# Designing a nanobody against ribosomal protein uL23

The target is large ribosomal subunit protein uL23 from Saganbacteria: MDLGHVIIEQLVTEKAMTDRALGRYVFKVNLGAPKILIKQAVEKFFKVKVKDVNTTFMRPKLRTTGRSIGRTSRWKKAYVTLQPGQKIQELEA

The starting nanobody, numbered sequentially along its chain: QVQLVESGGGLVQAGGSLRLSCAASGRTSSIFAMGWFRQAQGKEREFVATILVSNGNTYYTNSVKGRFTISRDDATNTVYLQMNSLKPEDTAIYYCAAFTLSGDRSRGRITITSYWGQGTQVTVSS

Modelled complex:
Amino acid sequence: MDLGHVIIEQLVTEKAMTDRALGRYVFKVNLGAPKILIKQAVEKFFKVKVKDVNTTFMRPKLRTTGRSIGRTSRWKKAYVTLQPGQKIQELEA
Amino acid sequence: QVQLVESGGGLVQAGGSLRLSCAASGRTSSIFAMGWFRQAQGKEREFVATILVSNGNTYYTNSVKGRFTISRDDATNTVYLQMNSLKPEDTAIYYCAAFTLSGDRSRGRITITSYWGQGTQVTVSS
């Protein structure tokens, strides 16, 4: 098992943008990324204080072609909640 | 670019202790965190403990809290894992890891690059 690179990338959906007003930032991350590494990376890279990180699987849409159903997503969502008064300025543009 | 050398593994009786060491060399100034992961036979590699370089804060997986202690010697770029009250379920290959960051701030994208040692076996007999 190789965790050579872990990608943490913002999601910019309408729901994700609404959550930013509440201090919650949503990222797409590799399945193998531990919550603690996500927290530490976001804090260090964006220079913010993170209160909590919660993750959930991204469900791929089922596509009925008669042969392939139920493939597991290679990504999960990370909900990063900042300490009060914190913002990721780079993402507010 | 970062080399990691682990030592300190071995065979120990349940209830015993071991201390693992991991020395980092190369381009160590960009490391933001170091830690320990383990892989039992037939299982995926799992997180054990991590330490932040900047402030020394530590984090542990639940199954090792109160038994394992991670620490770091800043002068030598060496991280340690003191493992006490060892159980047979702690048997695994233990890997040292170092993590660096890069990314694109305007895209909101972070890349964590990980570096790994070759691993050291810890075997706990009942």

All structures and outcomes here are computed by a structural model, so they are plausible but untested predictions.

## The target's strand and the CDR3 loop

What happens with I to T at position 31, T to Q at 100 and R to I at 109? Binder I31 in CDR1 and T100 in CDR3 make no lasting target contact, while R109 in CDR3 lies against target strand residues I7 and E9.

The mutant comes out ahead in the prediction and becomes the running best. Binder T31 and Q100 also stay clear of the target, and I109 touches only E9. Isoleucine's branched side chain may favor a strand shape, but the three substitutions share the credit.

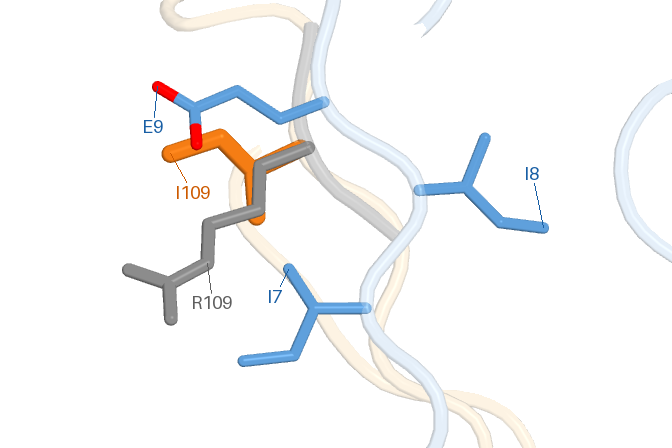
R to I at position 109 near target I7, I8 and E9, with the old side chain gray, the new one orange and target residues blue. The close-ups each come from a single predicted structure, whose polar contacts are dashed; the description keeps to bonds found in a majority of the models.

What does G to P at position 103 do? This CDR3 glycine only grazes target F45.

Predicted binding is much weaker, and the model cannot place the binder reliably. The loop may need a backbone shape that glycine allows and proline's ring forbids.

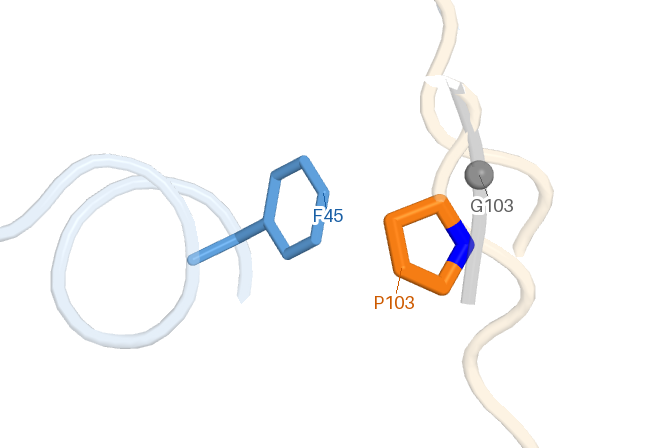
G to P at position 103, with target F45.

How about I to V at position 109? The binder's isoleucine rests against target E9.

The calculation finds little difference, and the running best keeps isoleucine. Valine makes the same contact and has the same branching, so the extra carbon appears to matter little.

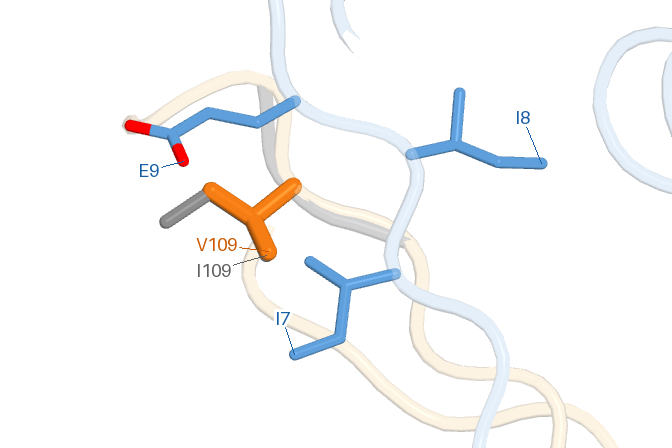
I to V at position 109, beside target I7, I8 and E9.

## The target's helix around Q40 and K44

What follows from F to I at position 32? This CDR1 ring covers target helix residues L37, Q40 and A41.

The mutant is strongly disfavored by the calculation. Binder I32 touches K44 instead. Binder F99 gains target L3, but F47 loses target I36, Y59 loses target Q40, and S114 loses its backbone-to-backbone hydrogen bond with target G4. Isoleucine probably fits the ring's space poorly, letting the whole binder shift.

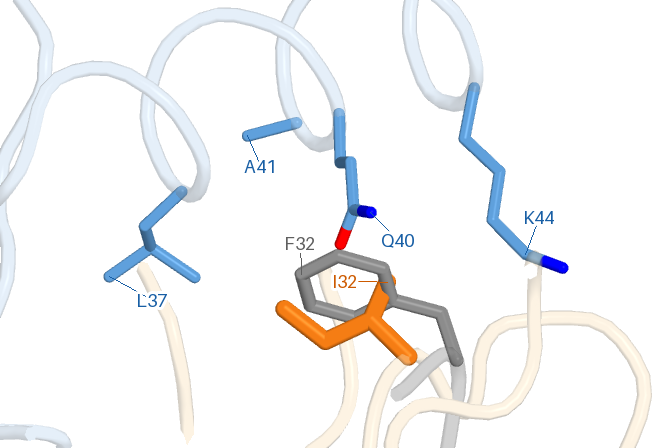
F to I at position 32, with target L37, Q40, A41 and K44.

And L to R at position 52? The leucine, in CDR2, sits against target Q40.

This mutant is predicted to bind more weakly. The arginine forms a salt bridge with target E43 but leaves Q40, and binder I109 loses target E9. An exposed charge pair, competing with water, may not repay the lost packing.

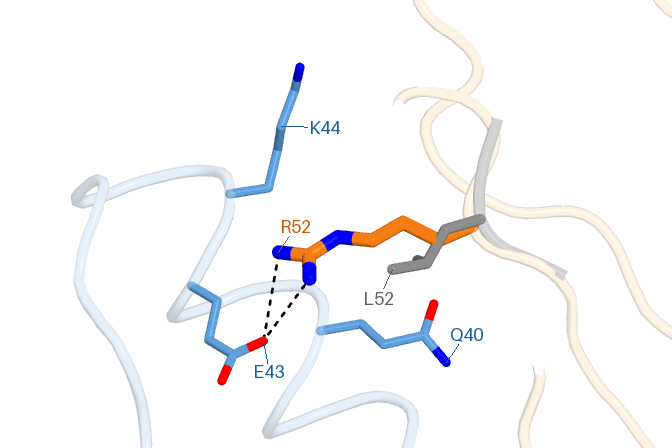
L to R at position 52, among target Q40, E43 and K44.

What about S to D at position 54? This CDR2 serine is only just in reach of target K44.

The substitution is predicted to strengthen binding and joins the running best. Aspartate forms a salt bridge with K44, although binder framework residue F37 loses target M1. The likely benefit is a complementary charge added where the old side chain contributed little.

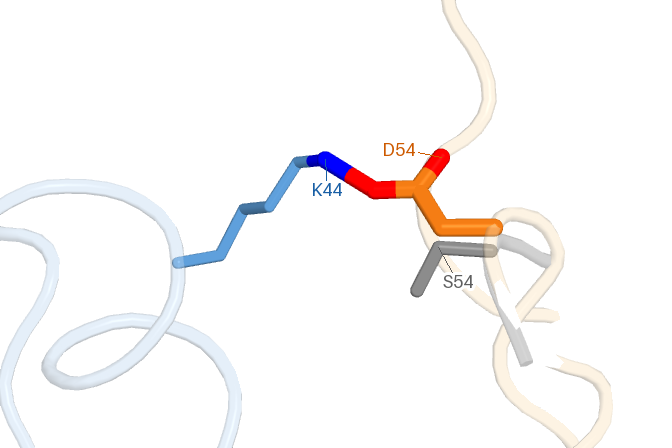
S to D at position 54, next to target K44.

## CDR3 and its neighbors along the strand and helix

How does the binder respond to I to T at position 112 with T to S at 113? In CDR3, I112 pairs its backbone with target V6 and nestles among V6, L37 and A41, while T113 leans on target H5.

The mutant falls behind in the prediction. Binder T112 keeps the backbone hydrogen bond but loses the packing, and S113 merely brushes target G4 and H5. Backbone pairing seems to need support from nonpolar side chains, though the two losses cannot be separated.

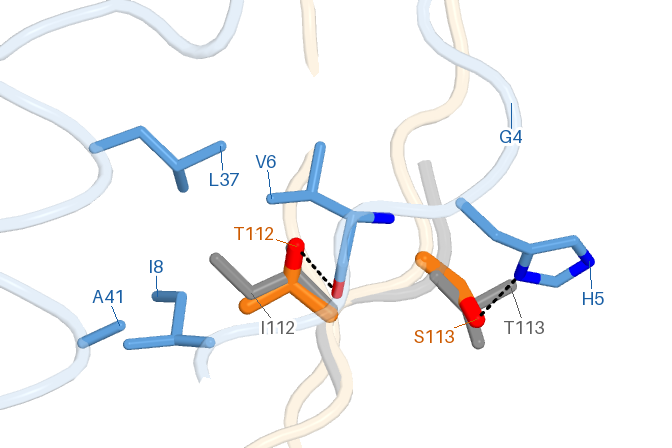
I to T at position 112 and T to S at 113, with target G4, H5, V6, I8, L37 and A41.

What comes of S to Y at position 102, R to I at 105 and G to L at 108? Binder S102 skims target F45. R105 hydrogen-bonds to the backbone of F45 and lies against both it and target E90, while G108 pairs its backbone with target Q10.

The calculation heavily disfavors the mutant and yields no dependable complex. Isoleucine cannot make arginine's side-chain hydrogen bonds, and tyrosine or leucine could crowd the loop. Any of these may be responsible.

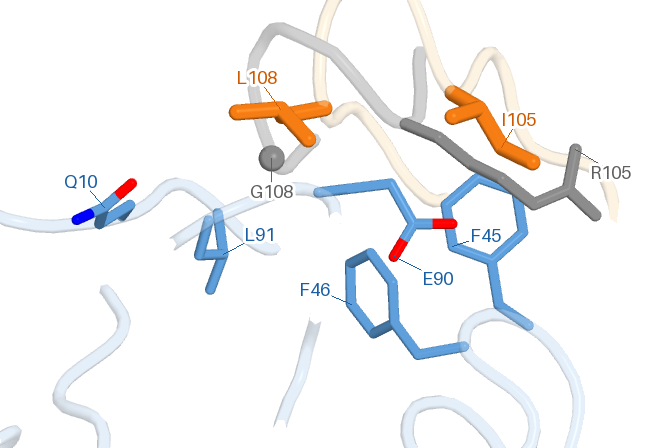
G to L at position 108 and R to I at 105, near target Q10, F45, F46, E90 and L91.

What if the substitutions are L to K at position 101, G to S at 103 and R to K at 107? Binder L101 contacts target A41, K44 and F45, G103 lightly touches F45, and the backbone of R107 hydrogen-bonds to target Q10.

Predicted binding is far weaker, with no trustworthy placement. Lysine at 101 would bring positive charge to a largely nonpolar patch beside target K44, but losing the glycine or arginine could also matter.

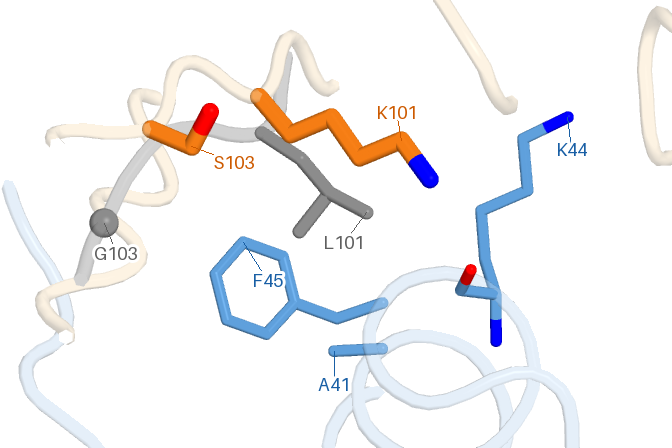
L to K at position 101 and G to S at 103, laid onto the earlier design's pose beside target A41, K44 and F45.

How does a mutant with F to L at position 32, T to F at 50 and S to R at 114 fare? Binder F32 now covers target Q40, A41 and K44, T50 in CDR2 hydrogen-bonds to Q40, and S114 in CDR3 bonds to the backbone of target L3 and G4.

It comes out about level in the prediction, so the running best stands. Binder L32 retains the ring's contacts and adds L37, while F50 and R114 lose the hydrogen bonds and only graze the target. Binder L52 gains target I36, but F37, F47 and F99 lose target P34, I36 and L37, respectively. Gains may offset losses, and leucine, branching farther from the backbone, may fit position 32 better than isoleucine.

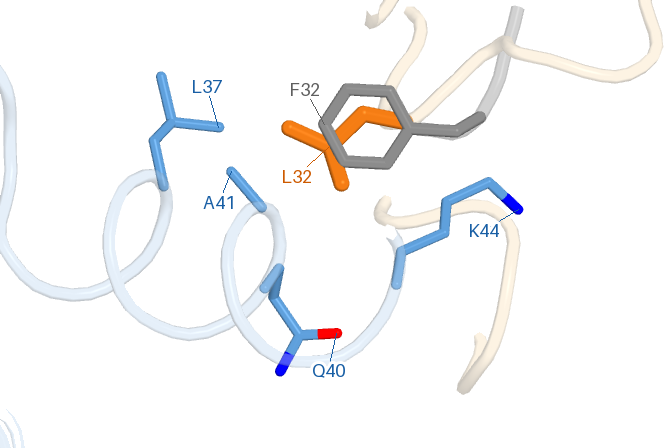
F to L at position 32, with target L37, Q40, A41 and K44.

What is the effect of T to I at position 31, D to S at 54 and I to R at 109, all starting residues? Binder T31 has no stable contact, D54 pairs with target K44, and I109 touches target E9.

The mutant lands far behind in the prediction. Binder I31 and S54 make no persistent contact, and R109 again lies against target I7 and E9. Losing the salt bridge probably explains part of the drop, since aspartate helped on its own earlier.

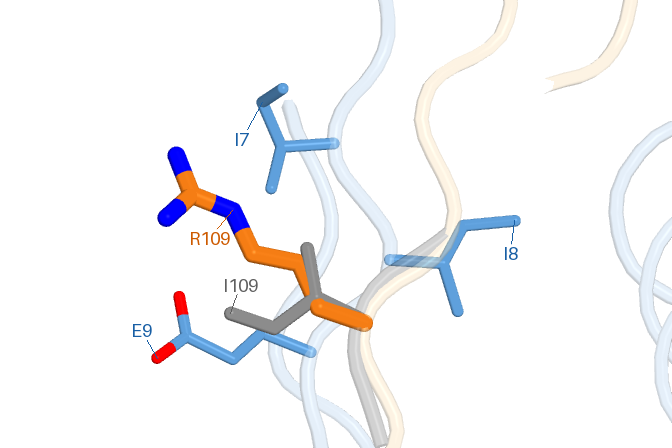
I to R at position 109, beside target I7, I8 and E9.

What happens with F to Y at position 99, D to F at 104 and G to T at 108? In CDR3, F99 rests on target L37, D104 brushes target F45, and G108 bonds backbone to backbone with target Q10.

The mutant is predicted to bind much more weakly, and its position on the target is uncertain. Both mutants replacing G108 share this outcome, suggesting little room there, but neither isolates that substitution.

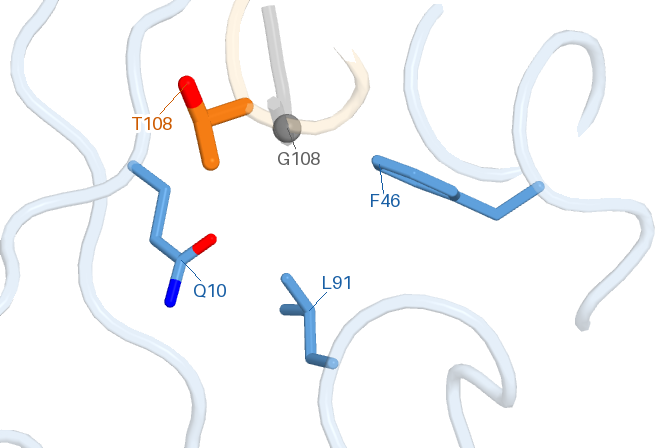
G to T at position 108, near target Q10, F46 and L91.

And F to E at position 99 alone? The binder's ring lies against target L37.

The substitution is predicted to weaken binding sharply. Glutamate still reaches L37, and binder S114 gains packing against target G4. However, binder F37 and F47 lose target P34 and I36, and T50 loses its bond to target Q40. A charge probably suits this oily spot poorly and unsettles the surrounding interface.

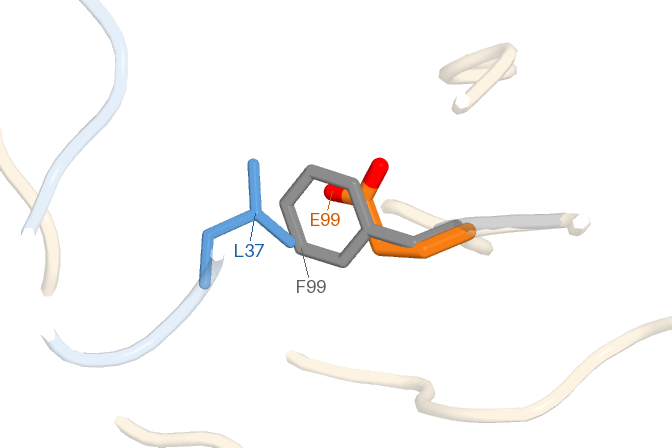
F to E at position 99, against target L37.

## The nonpolar surface around target A41 and F45

What do D to N at position 54, L to F at 101 and I to L at 110 do together? Binder D54 pairs with target K44, and L101 touches target A41, K44 and F45. I110 in CDR3 bonds to the backbone of target I8 and sits among I8, A41, V42, F45 and F46.

The mutant is strongly disfavored by the calculation, which settles on no reliable arrangement. Asparagine removes the salt bridge's negative charge, and the other substitutions reshape closely packed side chains. Their separate costs are unknown.

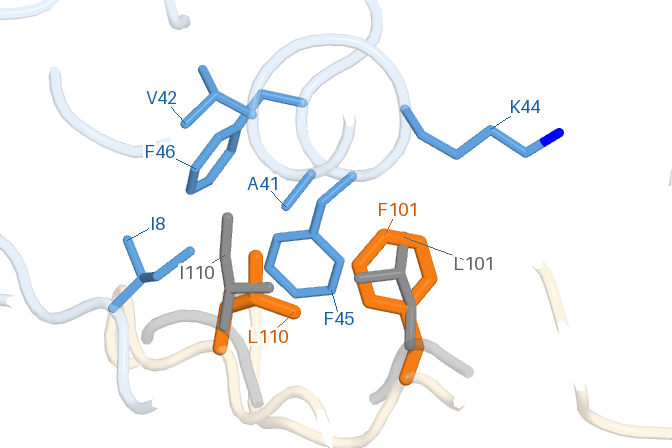
I to L at position 110 and L to F at 101, with target I8, A41, V42, K44, F45 and F46.

How about L to S at position 101 with I to W at 112? Binder L101 covers target A41, K44 and F45, while I112 fits among target V6, L37 and A41.

Predicted binding is much weaker. Serine loses steady contact with the target. Tryptophan keeps the old contacts, backbone bond included, and adds target I8, A33 and I38. Binder D54 and T111 gain packing on target K44 and H5, while S114 loses a hydrogen bond to target G4. Extra contacts need not mean a better fit: the large ring may strain the site, or the gap at 101 may dominate.

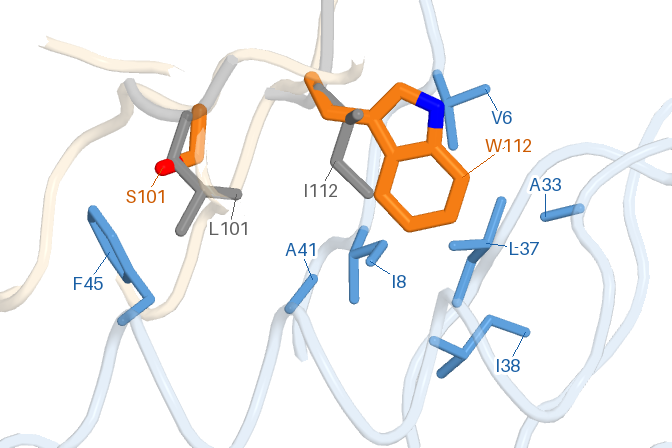
I to W at position 112 and L to S at 101, with target V6, I8, A33, L37, I38, A41 and F45.

What follows from L to I at position 101 with S to F at 106? Binder L101 meets target A41, K44 and F45, and S106 in CDR3 has only slight contact with target E90.

The calculation favors this mutant, which becomes the running best. Isoleucine preserves leucine's contacts, and phenylalanine lies against E90, plausibly covering its nonpolar stem. That added surface may explain the gain, though neither substitution is tested alone.

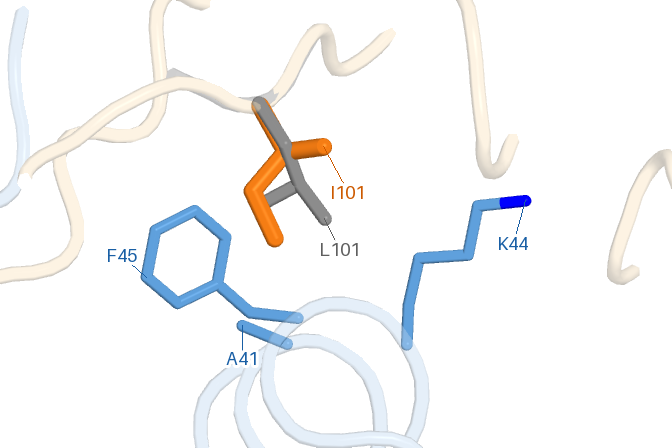
L to I at position 101, against target A41, K44 and F45.

## The target's helix from Q40 to F45

What does F to A at position 32 do? The binder's ring spans target Q40, A41 and K44.

The mutant comes out well behind in the prediction. Alanine only grazes K44 and probably leaves a gap. Together with the isoleucine and leucine mutants, this suggests that both size and shape matter here.

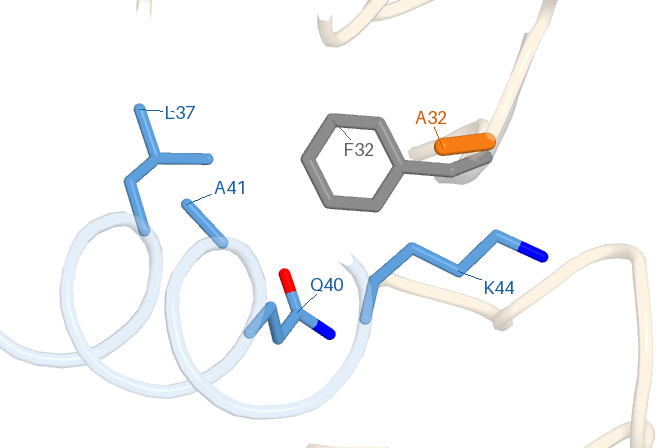
F to A at position 32, with target L37, Q40, A41 and K44.

What about T to E at position 50 with G to M at 103? Binder T50 hydrogen-bonds to target Q40, and G103 skims target F45.

The pair is predicted to weaken binding greatly, leaving no convincing bound structure. Glutamate may place a charge awkwardly near nonpolar target residues, or methionine may disrupt the loop. The earlier mutant containing F50 held level, so that hydrogen bond seems replaceable.

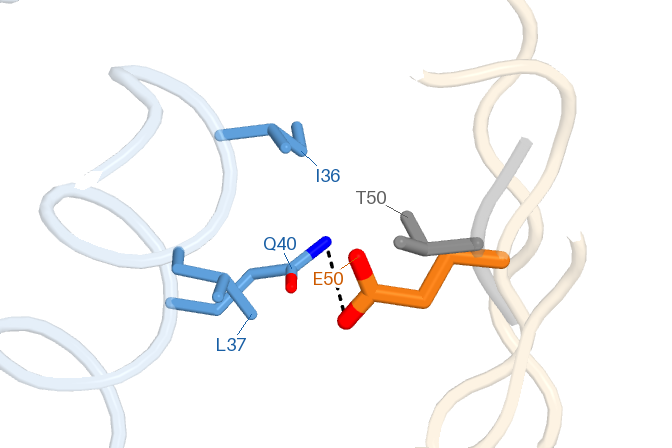
T to E at position 50, near target I36, L37 and Q40.

How does the binder fare with G to L at position 103 and I to L at 109? Binder G103 lightly touches target F45, and I109 rests on target E9.

This mutant is predicted to bind far more weakly and cannot be placed with confidence. Every mutant replacing G103 behaves this way, which points to a need for glycine's flexibility or small size. Only proline is tested alone, however, and L109 may contribute.

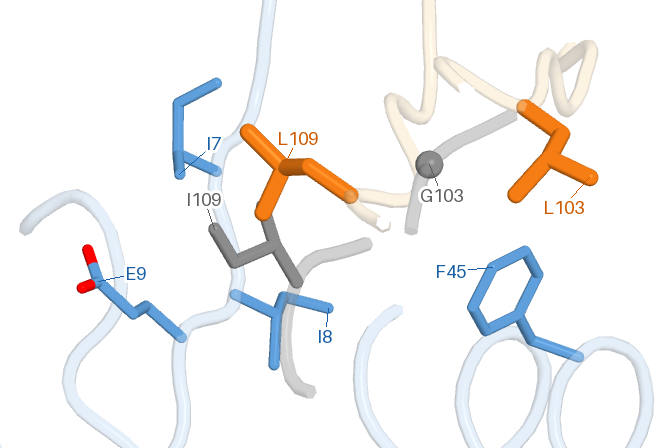
I to L at position 109 and G to L at 103, laid onto the earlier design's pose with target I7, I8, E9 and F45.

## The interface as a whole

The best design overall carries I to T at position 31, S to D at 54, T to Q at 100, L to I at 101, S to F at 106 and R to I at 109. It comes out far ahead of the start in the prediction, with a confidently modelled interface.

Its sequence is: QVQLVESGGGLVQAGGSLRLSCAASGRTSSTFAMGWFRQAQGKEREFVATILVDNGNTYYTNSVKGRFTISRDDATNTVYLQMNSLKPEDTAIYYCAAFQISGDRFRGIITITSYWGQGTQVTVSS

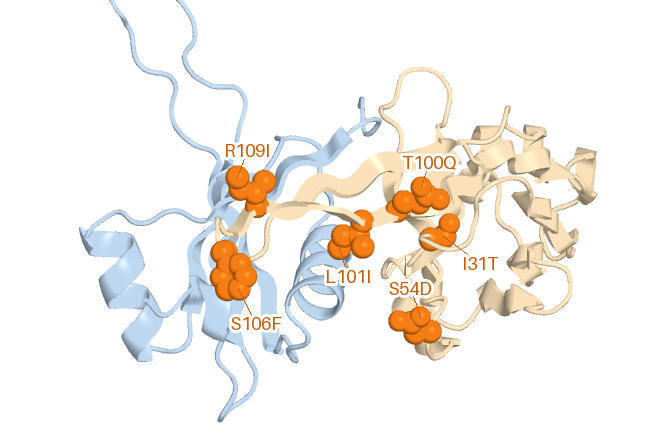
The whole final complex, with the target pale blue, the binder pale orange and side chains that differ from the start as orange spheres.

The predictions favor a CDR3 that runs along the target's strand, with binder G108, I110, I112 and S114 bonding backbone to backbone with target Q10, I8, V6 and G4. Isoleucines at binder positions 110 and 112 fill the nonpolar surface between strand and helix, and isoleucine or valine suits 109.

Against the helix, the predictions favor phenylalanine at binder positions 32 (possibly leucine) and 99, leucine at 52, and isoleucine or leucine at 101. Binder framework residues F37 and F47, with Y59 in CDR2, cover target P34 and I36. Around the edge, the favored design pairs binder D54 with target K44 and T50 with target Q40, while binder R105 and F106 meet target E90, the arginine through a salt bridge.

The calculations argue against shrinking binder F32, putting glutamate at 99 or arginine at 52, and placing proline at 103. With less certainty, because the substitutions come in groups, they also favor keeping glycine at 103 and 108 and avoiding polar or much bulkier side chains at 101 and 112.